Designing an antibody against the Toprim domain of RecR

The target is the Toprim domain of recombination protein RecR from Staphylococcus aureus.

Target sequence: SVICVVEDDKDVIAMEKMREYKGLYHVLHGSISPMDGIGPEDINIPSLIERLKNDEVSELILAMNPNLEGESTAMYISRLVKPIGIKVTRLAQGLS

Starting antibody Fv, numbered sequentially along each chain: VH: QITLKESGPTLVKPTQTLTLTCTVSGFSLTSAYVHWIRQPPGKALEWLGVIYGNGSKYYNAAFMSRLTITKDNSKNQVVLTMNNMDPVDTATYYCARTTQDDLYFDYWGQGTLVTVSS VL: DIQMTQSPSSLSASVGDRVTITCKASQDIVYFLAWYQQKPGKAPKLLIYDASSRATGVPDRFSGSGYGTDFTFTISSLQPEDIATYFCQQDAMILITFGQGTKLEIK

The predicted pose of the binder on its target:
Amino acid sequence: SVICVVEDDKDVIAMEKMREYKGLYHVLHGSISPMDGIGPEDINIPSLIERLKNDEVSELILAMNPNLEGESTAMYISRLVKPIGIKVTRLAQGLS
Amino acid sequence: QITLKESGPTLVKPTQTLTLTCTVSGFSLTSAYVHWIRQPPGKALEWLGVIYGNGSKYYNAAFMSRLTITKDNSKNQVVLTMNNMDPVDTATYYCARTTQDDLYFDYWGQGTLVTVSS
Amino acid sequence: DIQMTQSPSSLSASVGDRVTITCKASQDIVYFLAWYQQKPGKAPKLLIYDASSRATGVPDRFSGSGYGTDFTFTISSLQPEDIATYFCQQDAMILITFGQGTKLEIK
Repeated sequence: SVICVVEDDKDVIAMEKMREYKGLYHVLHGSISPMDGIGPEDINIPSLIERLKNDEVSELILAMNPNLEGESTAMYISRLVKPIGIKVTRLAQGLS
Repeated sequence: QITLKESGPTLVKPTQTLTLTCTVSGFSLTSAYVHWIRQPPGKALEWLGVIYGNGSKYYNAAFMSRLTITKDNSKNQVVLTMNNMDPVDTATYYCARTTQDDLYFDYWGQGTLVTVSS
Repeated sequence: DIQMTQSPSSLSASVGDRVTITCKASQDIVYFLAWYQQKPGKAPKLLIYDASSRATGVPDRFSGSGYGTDFTFTISSLQPEDIATYFCQQDAMILITFGQGTKLEIK
């Protein structure tokens, strides 16, 4: 299956309105923010990792916002899942 | 063979603008990311900022008001501009690269010492 | 920002000794930590990435370990050419931070 990772619920709505994506979603409910003291354990990244270990997932699409927090989150996830061997794709512009 | 080399002035007066050029070889600026890092004499490394392959830029908050990083893919050059230099900005300036998926620096330039004094 | 606290700040050891340097992150960085060697007047050289992986061409006497916030760098048998400053870097986030370094000298 394919999972699209988004920062919040409104991003799911935006993605569904484009009607081009038919896969599953994982909602982080936030982003990594060193300035605000928000780390990976403070958002739904651990649950993403558990989901990837338990399910047959072939691709992860990272749809974070194109800012420091979104890019930090996307790179963290991409590097964290690299040993699992799942194809990771970043959206060029993210969802706004 | 991957190389990075910093060039530019070695002496700058207070209040002047520093411009340094990093010339790269052996890789594409669209597929790897060039960072600027500095090291004041006898002190720790300070990360200044990065320009990504797609042109996106991220800066250390302590410097972002006076720092600009740009690139020219056709010339294989990444340029650091830092306004309003002060003697505390005296440091060796490095450019270094990360690959698209990693944030550790596999190749560094040799560095250039920039002295800021009147 | 993720702060990296490195200890000791300096270290003196004999050739053949086992040398251990530690690095502590202010928040969980999983295994996203790199170690560098910097000799006087030279650019840093990558030794270890992802906490424990040796970079190409790095001798096997250099090793790293750790997970979460506590990381260790080890030289199993110190050689004369290992005189340098060693420092860690968190690479979990784009806002990159470095430890202050450990200056290693030979007795």

Every structure and binding effect here is a computer prediction, not a measurement.

The first step makes two swaps in the starting design, our initial template: F to E at light position 32 and D to H at light position 91. Predicted affinity falls sharply. Light F32 lies against target Y76 and R79, while light D91 holds that arginine with a salt bridge and a backbone hydrogen bond. The variant cannot be placed reliably on the target. Losing the aromatic ring is a plausible cause, but either swap could be responsible.

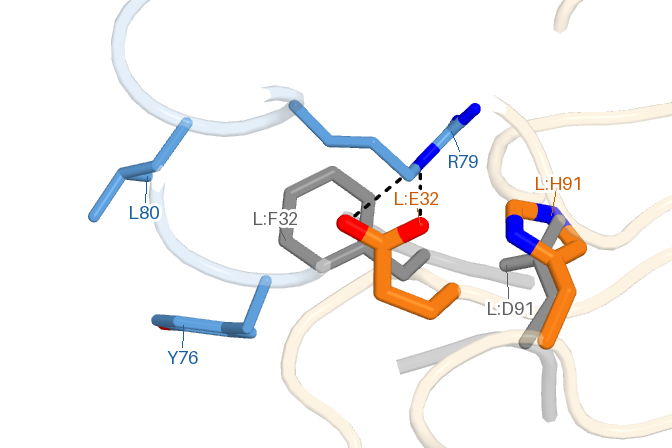
Light F to E at position 32 and D to H at position 91, with old side chains gray, new ones orange, and target Y76, R79 and L80 blue. These views use one predicted model apiece and draw its polar contacts as dashes; some don't hold up in repeat predictions, and the text doesn't count them.

Next comes Q to M at light position 27, which leaves predicted binding about the same. The glutamine only grazes target G39, whereas methionine settles against it. Meanwhile light I94 loses contact with target M75, perhaps offsetting the gain. The template stays.

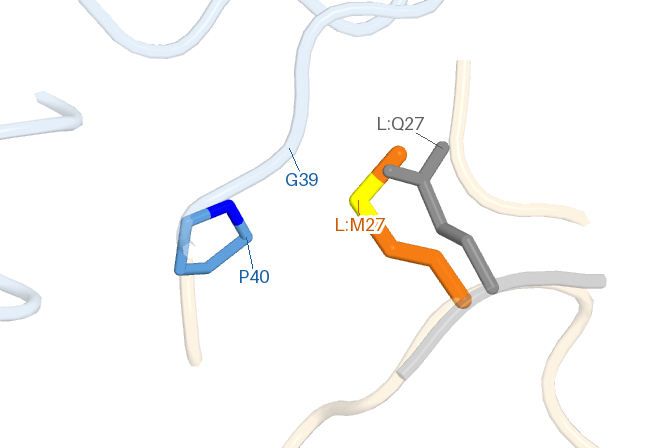
Light Q to M at position 27, beside target G39 and P40.

With Y to M at heavy position 104, predicted affinity hardly moves. The tyrosine just reaches target R79, and methionine finds no lasting partner, suggesting a peripheral position. Elsewhere, light Y31 gains a hydrogen bond to the backbone of target R79 and light I94 slips off target M75. The swap is not kept.

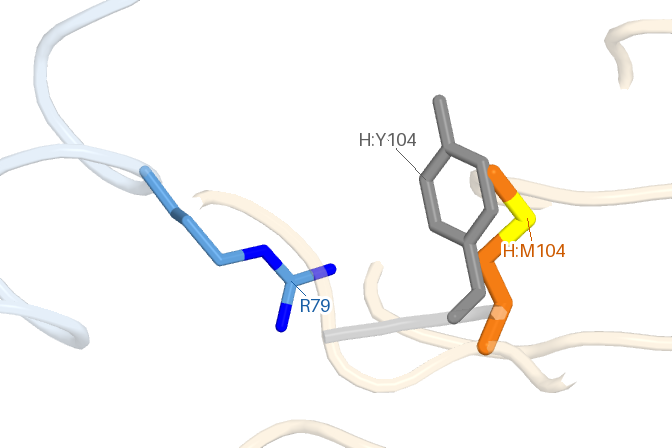
Heavy Y to M at position 104, near target R79.

Swapping D to R at heavy position 101 makes the antibody far less likely to bind, by the model. The aspartate brushes target M75, S78 and R79; with arginine, no dependable binding arrangement emerges. A long, positive side chain probably sits poorly so near the positive target R79.

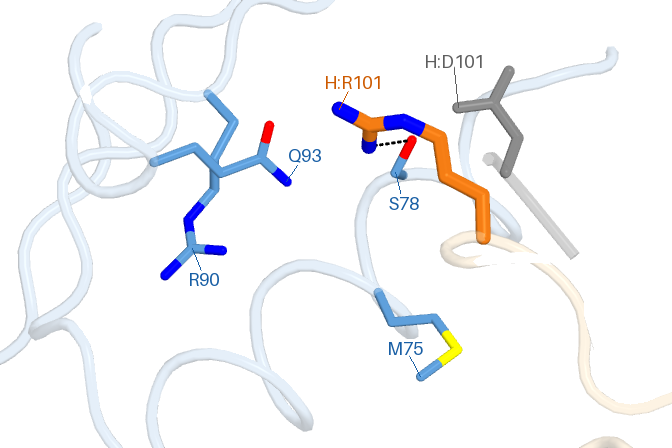
Heavy D to R at position 101, with target M75, S78, R90 and Q93.

The next step tries Q to R at light position 27, and predicted binding is essentially unchanged. The faint touch on target G39 disappears with nothing steady in its place. Light Y31 bonds to the backbone of target R79 and light D28 escapes the like charge of target E41, but heavy Y58 loses its packing against target E71. The starting design remains the template.

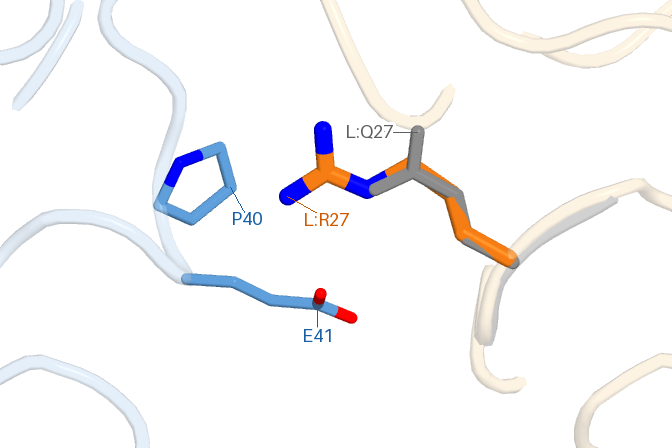
Light Q to R at position 27, near target P40 and E41, with the old binder overlaid on the new pose.

Two swaps follow together, Y to N at heavy position 52 and M to F at light position 93. Predicted affinity holds about level. Heavy N52 replaces the tyrosine's packing against target E71 with a hydrogen bond, and heavy Y33 bonds to that glutamate too. Light F93 keeps methionine's contacts with target I32 and P34 and extends to P40. These look like sensible pairings, yet they bring no net benefit and are set aside.

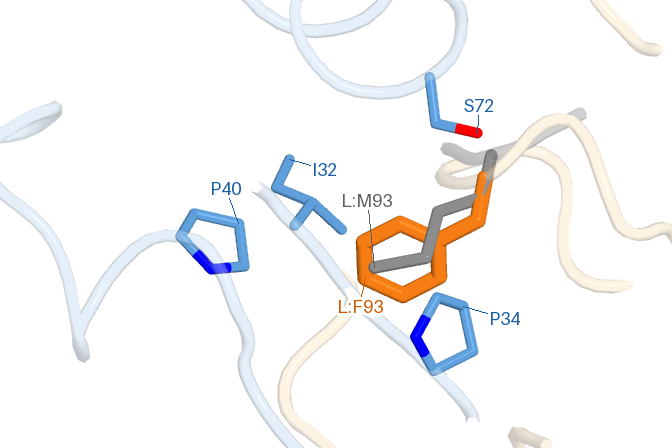
Light M to F at position 93, among target I32, P34, P40 and S72.

Another step combines D to R at heavy position 102, D to S at light position 91 and A to L at light position 92. Predicted binding is much weaker. In the template, heavy D102 forms salt bridges with target R79 and K82, light D91 also pairs with target R79, and light A92 rests against target Y76. The variant has no trustworthy pose. An arginine facing two positive residues is a likely problem, and leucine may crowd the alanine's space, but the effects cannot be separated.

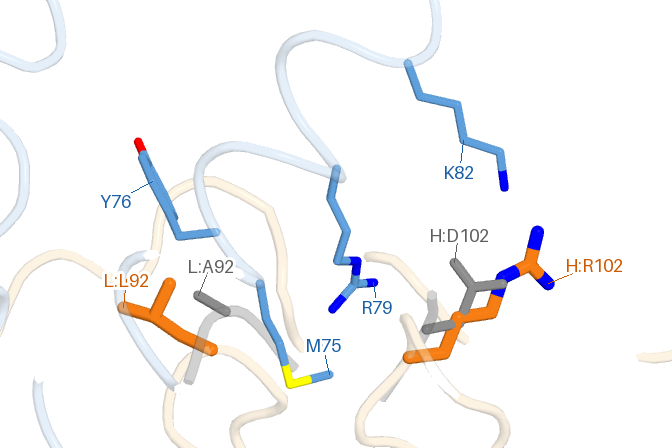
Heavy D to R at position 102 and light A to L at position 92, with target M75, Y76, R79 and K82.

Then come Y to R at heavy position 33, M to F at light position 93 and I to L at light position 94. Predicted affinity rises, and this design becomes the template. Heavy R33 lies against target M75, where the tyrosine had no stable contact. Light F93 spreads beyond target I32 and P34 to P40 and Y76, a nonpolar patch suited to a broad ring. Light L94 gives up target M75 but keeps L68, E71 and S72, adding a backbone hydrogen bond to that serine. Heavy Y52 also gains a hydrogen bond to target E71. No single swap can claim the credit.

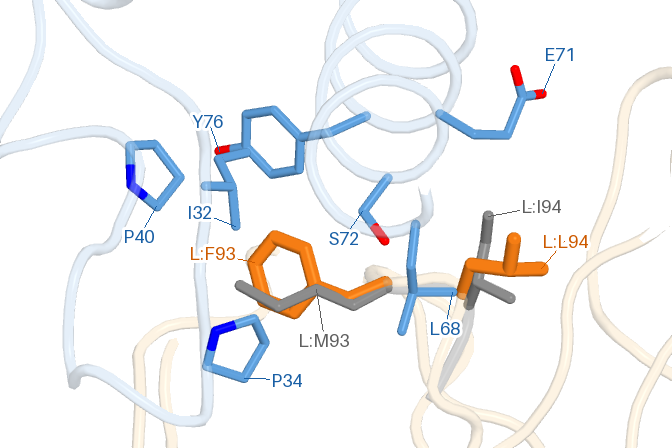
Light I to L at position 94 and M to F at position 93, facing target I32, P34, P40, L68, E71, S72 and Y76.

The following step makes Y to D at heavy position 52, D to S at heavy position 101 and F to L at light position 93. By the model, the result is less likely to bind. Heavy D52 lets go of target E71, as might be expected of two acids, and heavy S101 loses the salt bridge that the template's aspartate makes with target K82. Light L93 no longer reaches target P40 or Y76. A new salt bridge from heavy R33 to target E71 apparently cannot cover these losses, and the swaps are dropped.

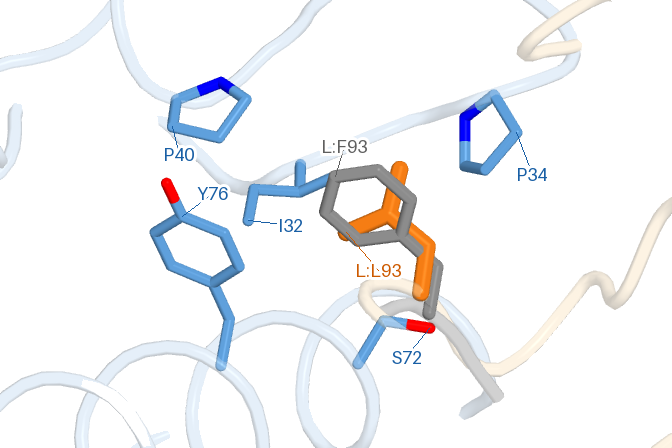
Light F to L at position 93, with target I32, P34, P40, S72 and Y76.

Pairing L to N at light position 94 with L to M at light position 95 gives weaker predicted binding. Light L94 nestles against target L68, E71 and S72 on a helix, which light L95 only skims. The new pose is too uncertain to read, but putting a polar amide in place of the well-packed leucine seems the likelier cause. The template is unchanged.

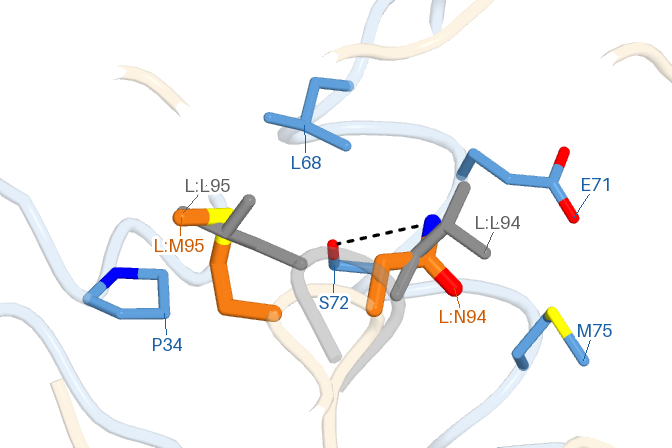
Light L to N at position 94 and L to M at position 95, near target P34, L68, E71, S72 and M75.

After R to I at heavy position 33, predicted affinity falls. Arginine reaches target M75, while isoleucine makes no consistent contact. Length seems to matter more than greasiness here, and the arginine stays.

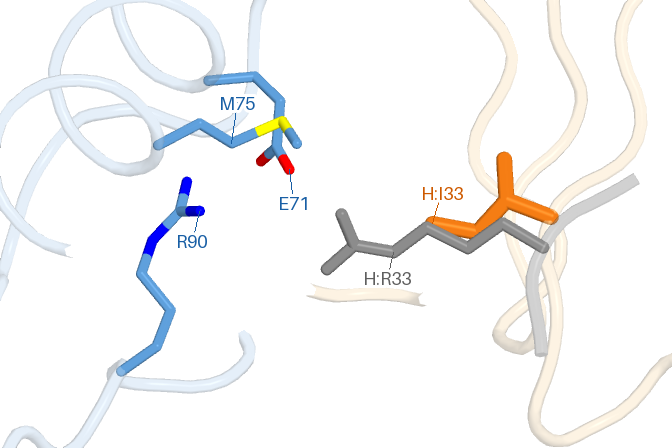
Heavy R to I at position 33, with target E71, M75 and R90.

A swap of V to N at light position 30 makes predicted binding stronger and joins the template. Valine presses against target Y76, whereas asparagine only brushes Y76 and L80, and light A92 regains contact with target Y76. The polar side chain may let its neighbors settle better, but the contacts do not clearly explain the gain.

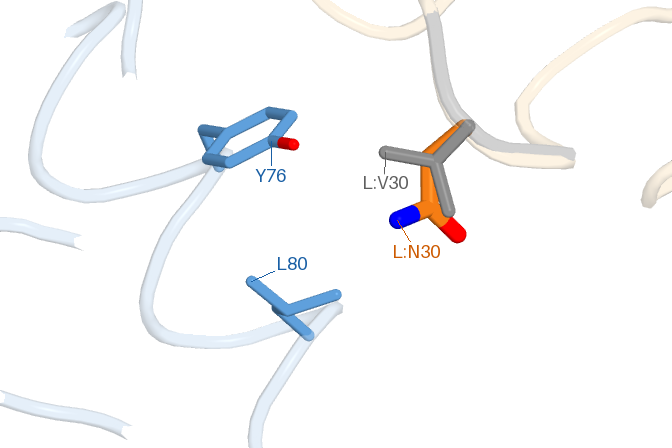
Light V to N at position 30, beside target Y76 and L80.

Next are Y to L at heavy position 52, L to N at heavy position 103 and F to W at light position 93. The model finds this design about as likely to bind as the template. Heavy L52 still touches target E71 but loses the hydrogen bond, heavy N103 keeps the contact with target M75, and the larger light W93 adds target S72. Other contacts appear, including a salt bridge from heavy R33 to target E71. More contact does not ensure higher predicted affinity, and none of the swaps is retained.

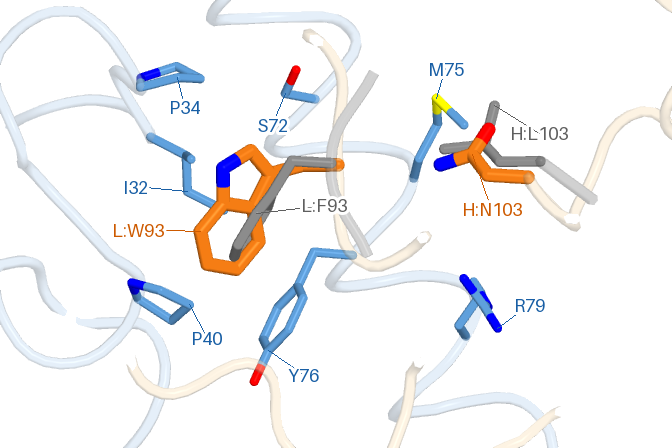
Light F to W at position 93 and heavy L to N at position 103, with target I32, P34, P40, S72, M75, Y76 and R79.

With Y to T at heavy position 52 and D to S at light position 91, predicted affinity rises, and both swaps enter the template. The small heavy T52 scarcely meets target E71, while heavy R33 forms a salt bridge to it and packs against target M75. Removing the ring may make room for the arginine, although that bridge also appears with aspartate or leucine at heavy position 52, in designs that do not improve. Light S91 keeps the backbone hydrogen bond to target R79 without the salt bridge, so that charge pair looks dispensable.

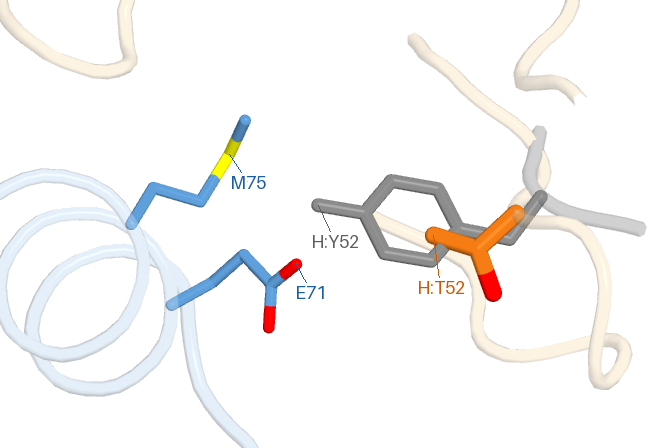
Heavy Y to T at position 52, near target E71 and M75.

A further step brings S to D at heavy position 56 and Y to K at light position 31. The antibody is more likely to bind, by the model, and both swaps are kept. Neither position has a steady hold on the target before or after, so the effect is presumably indirect. Heavy Y58 packs against target L68 and light N30 against target Y76, while light Q27 loses its packing on target P34.

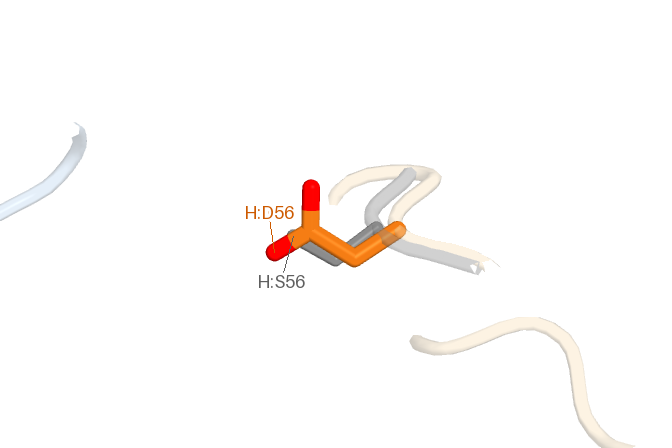
Heavy S to D at position 56, with no target residue near enough to draw.

This is the best design overall, with far stronger predicted binding than the start and a confidently modelled interface. It carries heavy R33, T52 and D56, and light N30, K31, S91, F93 and L94.

Final sequence: VH: QITLKESGPTLVKPTQTLTLTCTVSGFSLTSARVHWIRQPPGKALEWLGVITGNGDKYYNAAFMSRLTITKDNSKNQVVLTMNNMDPVDTATYYCARTTQDDLYFDYWGQGTLVTVSS VL: DIQMTQSPSSLSASVGDRVTITCKASQDINKFLAWYQQKPGKAPKLLIYDASSRATGVPDRFSGSGYGTDFTFTISSLQPEDIATYFCQQSAFLLITFGQGTKLEIK

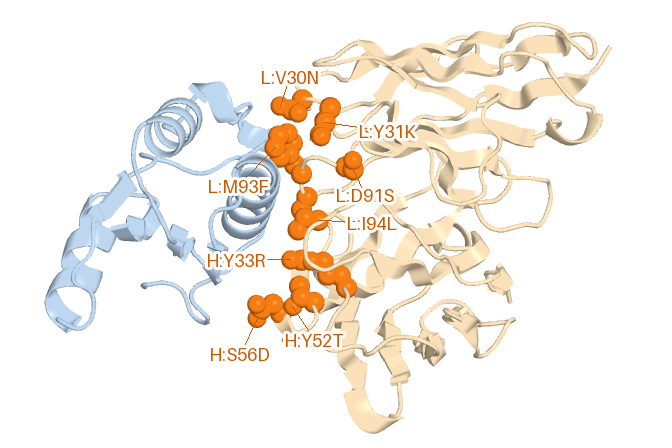
The whole final complex, with the target pale blue, the binder pale orange and side chains that differ from the start as orange spheres.

Against this target, the predictions favor a light chain that supplies much of the nonpolar packing: an aromatic ring at position 93 over target I32, P34, P40, S72 and Y76, a leucine at position 94 against target L68 and E71, and a phenylalanine at position 32 on target Y76 and R79. Hydrogen bonds surround these contacts, from light N30 to target Y76, from light Q27 to the backbone of target P34, and from the backbones of light S91 and A92 to target R79.

On the heavy chain, they favor a long, positive R33 that reaches target E71 and M75 despite the nearby like charge of target R90, an aromatic Y58 across target N67, L68 and E71, and a side chain such as L103 against target M75. They argue against arginine at heavy positions 101 and 102, near target R79 and K82, against isoleucine at heavy position 33, and against polar replacements for light F32 or L94 or a smaller residue at light position 93. Of these warnings, only those for heavy positions 33 and 101 rest on single swaps.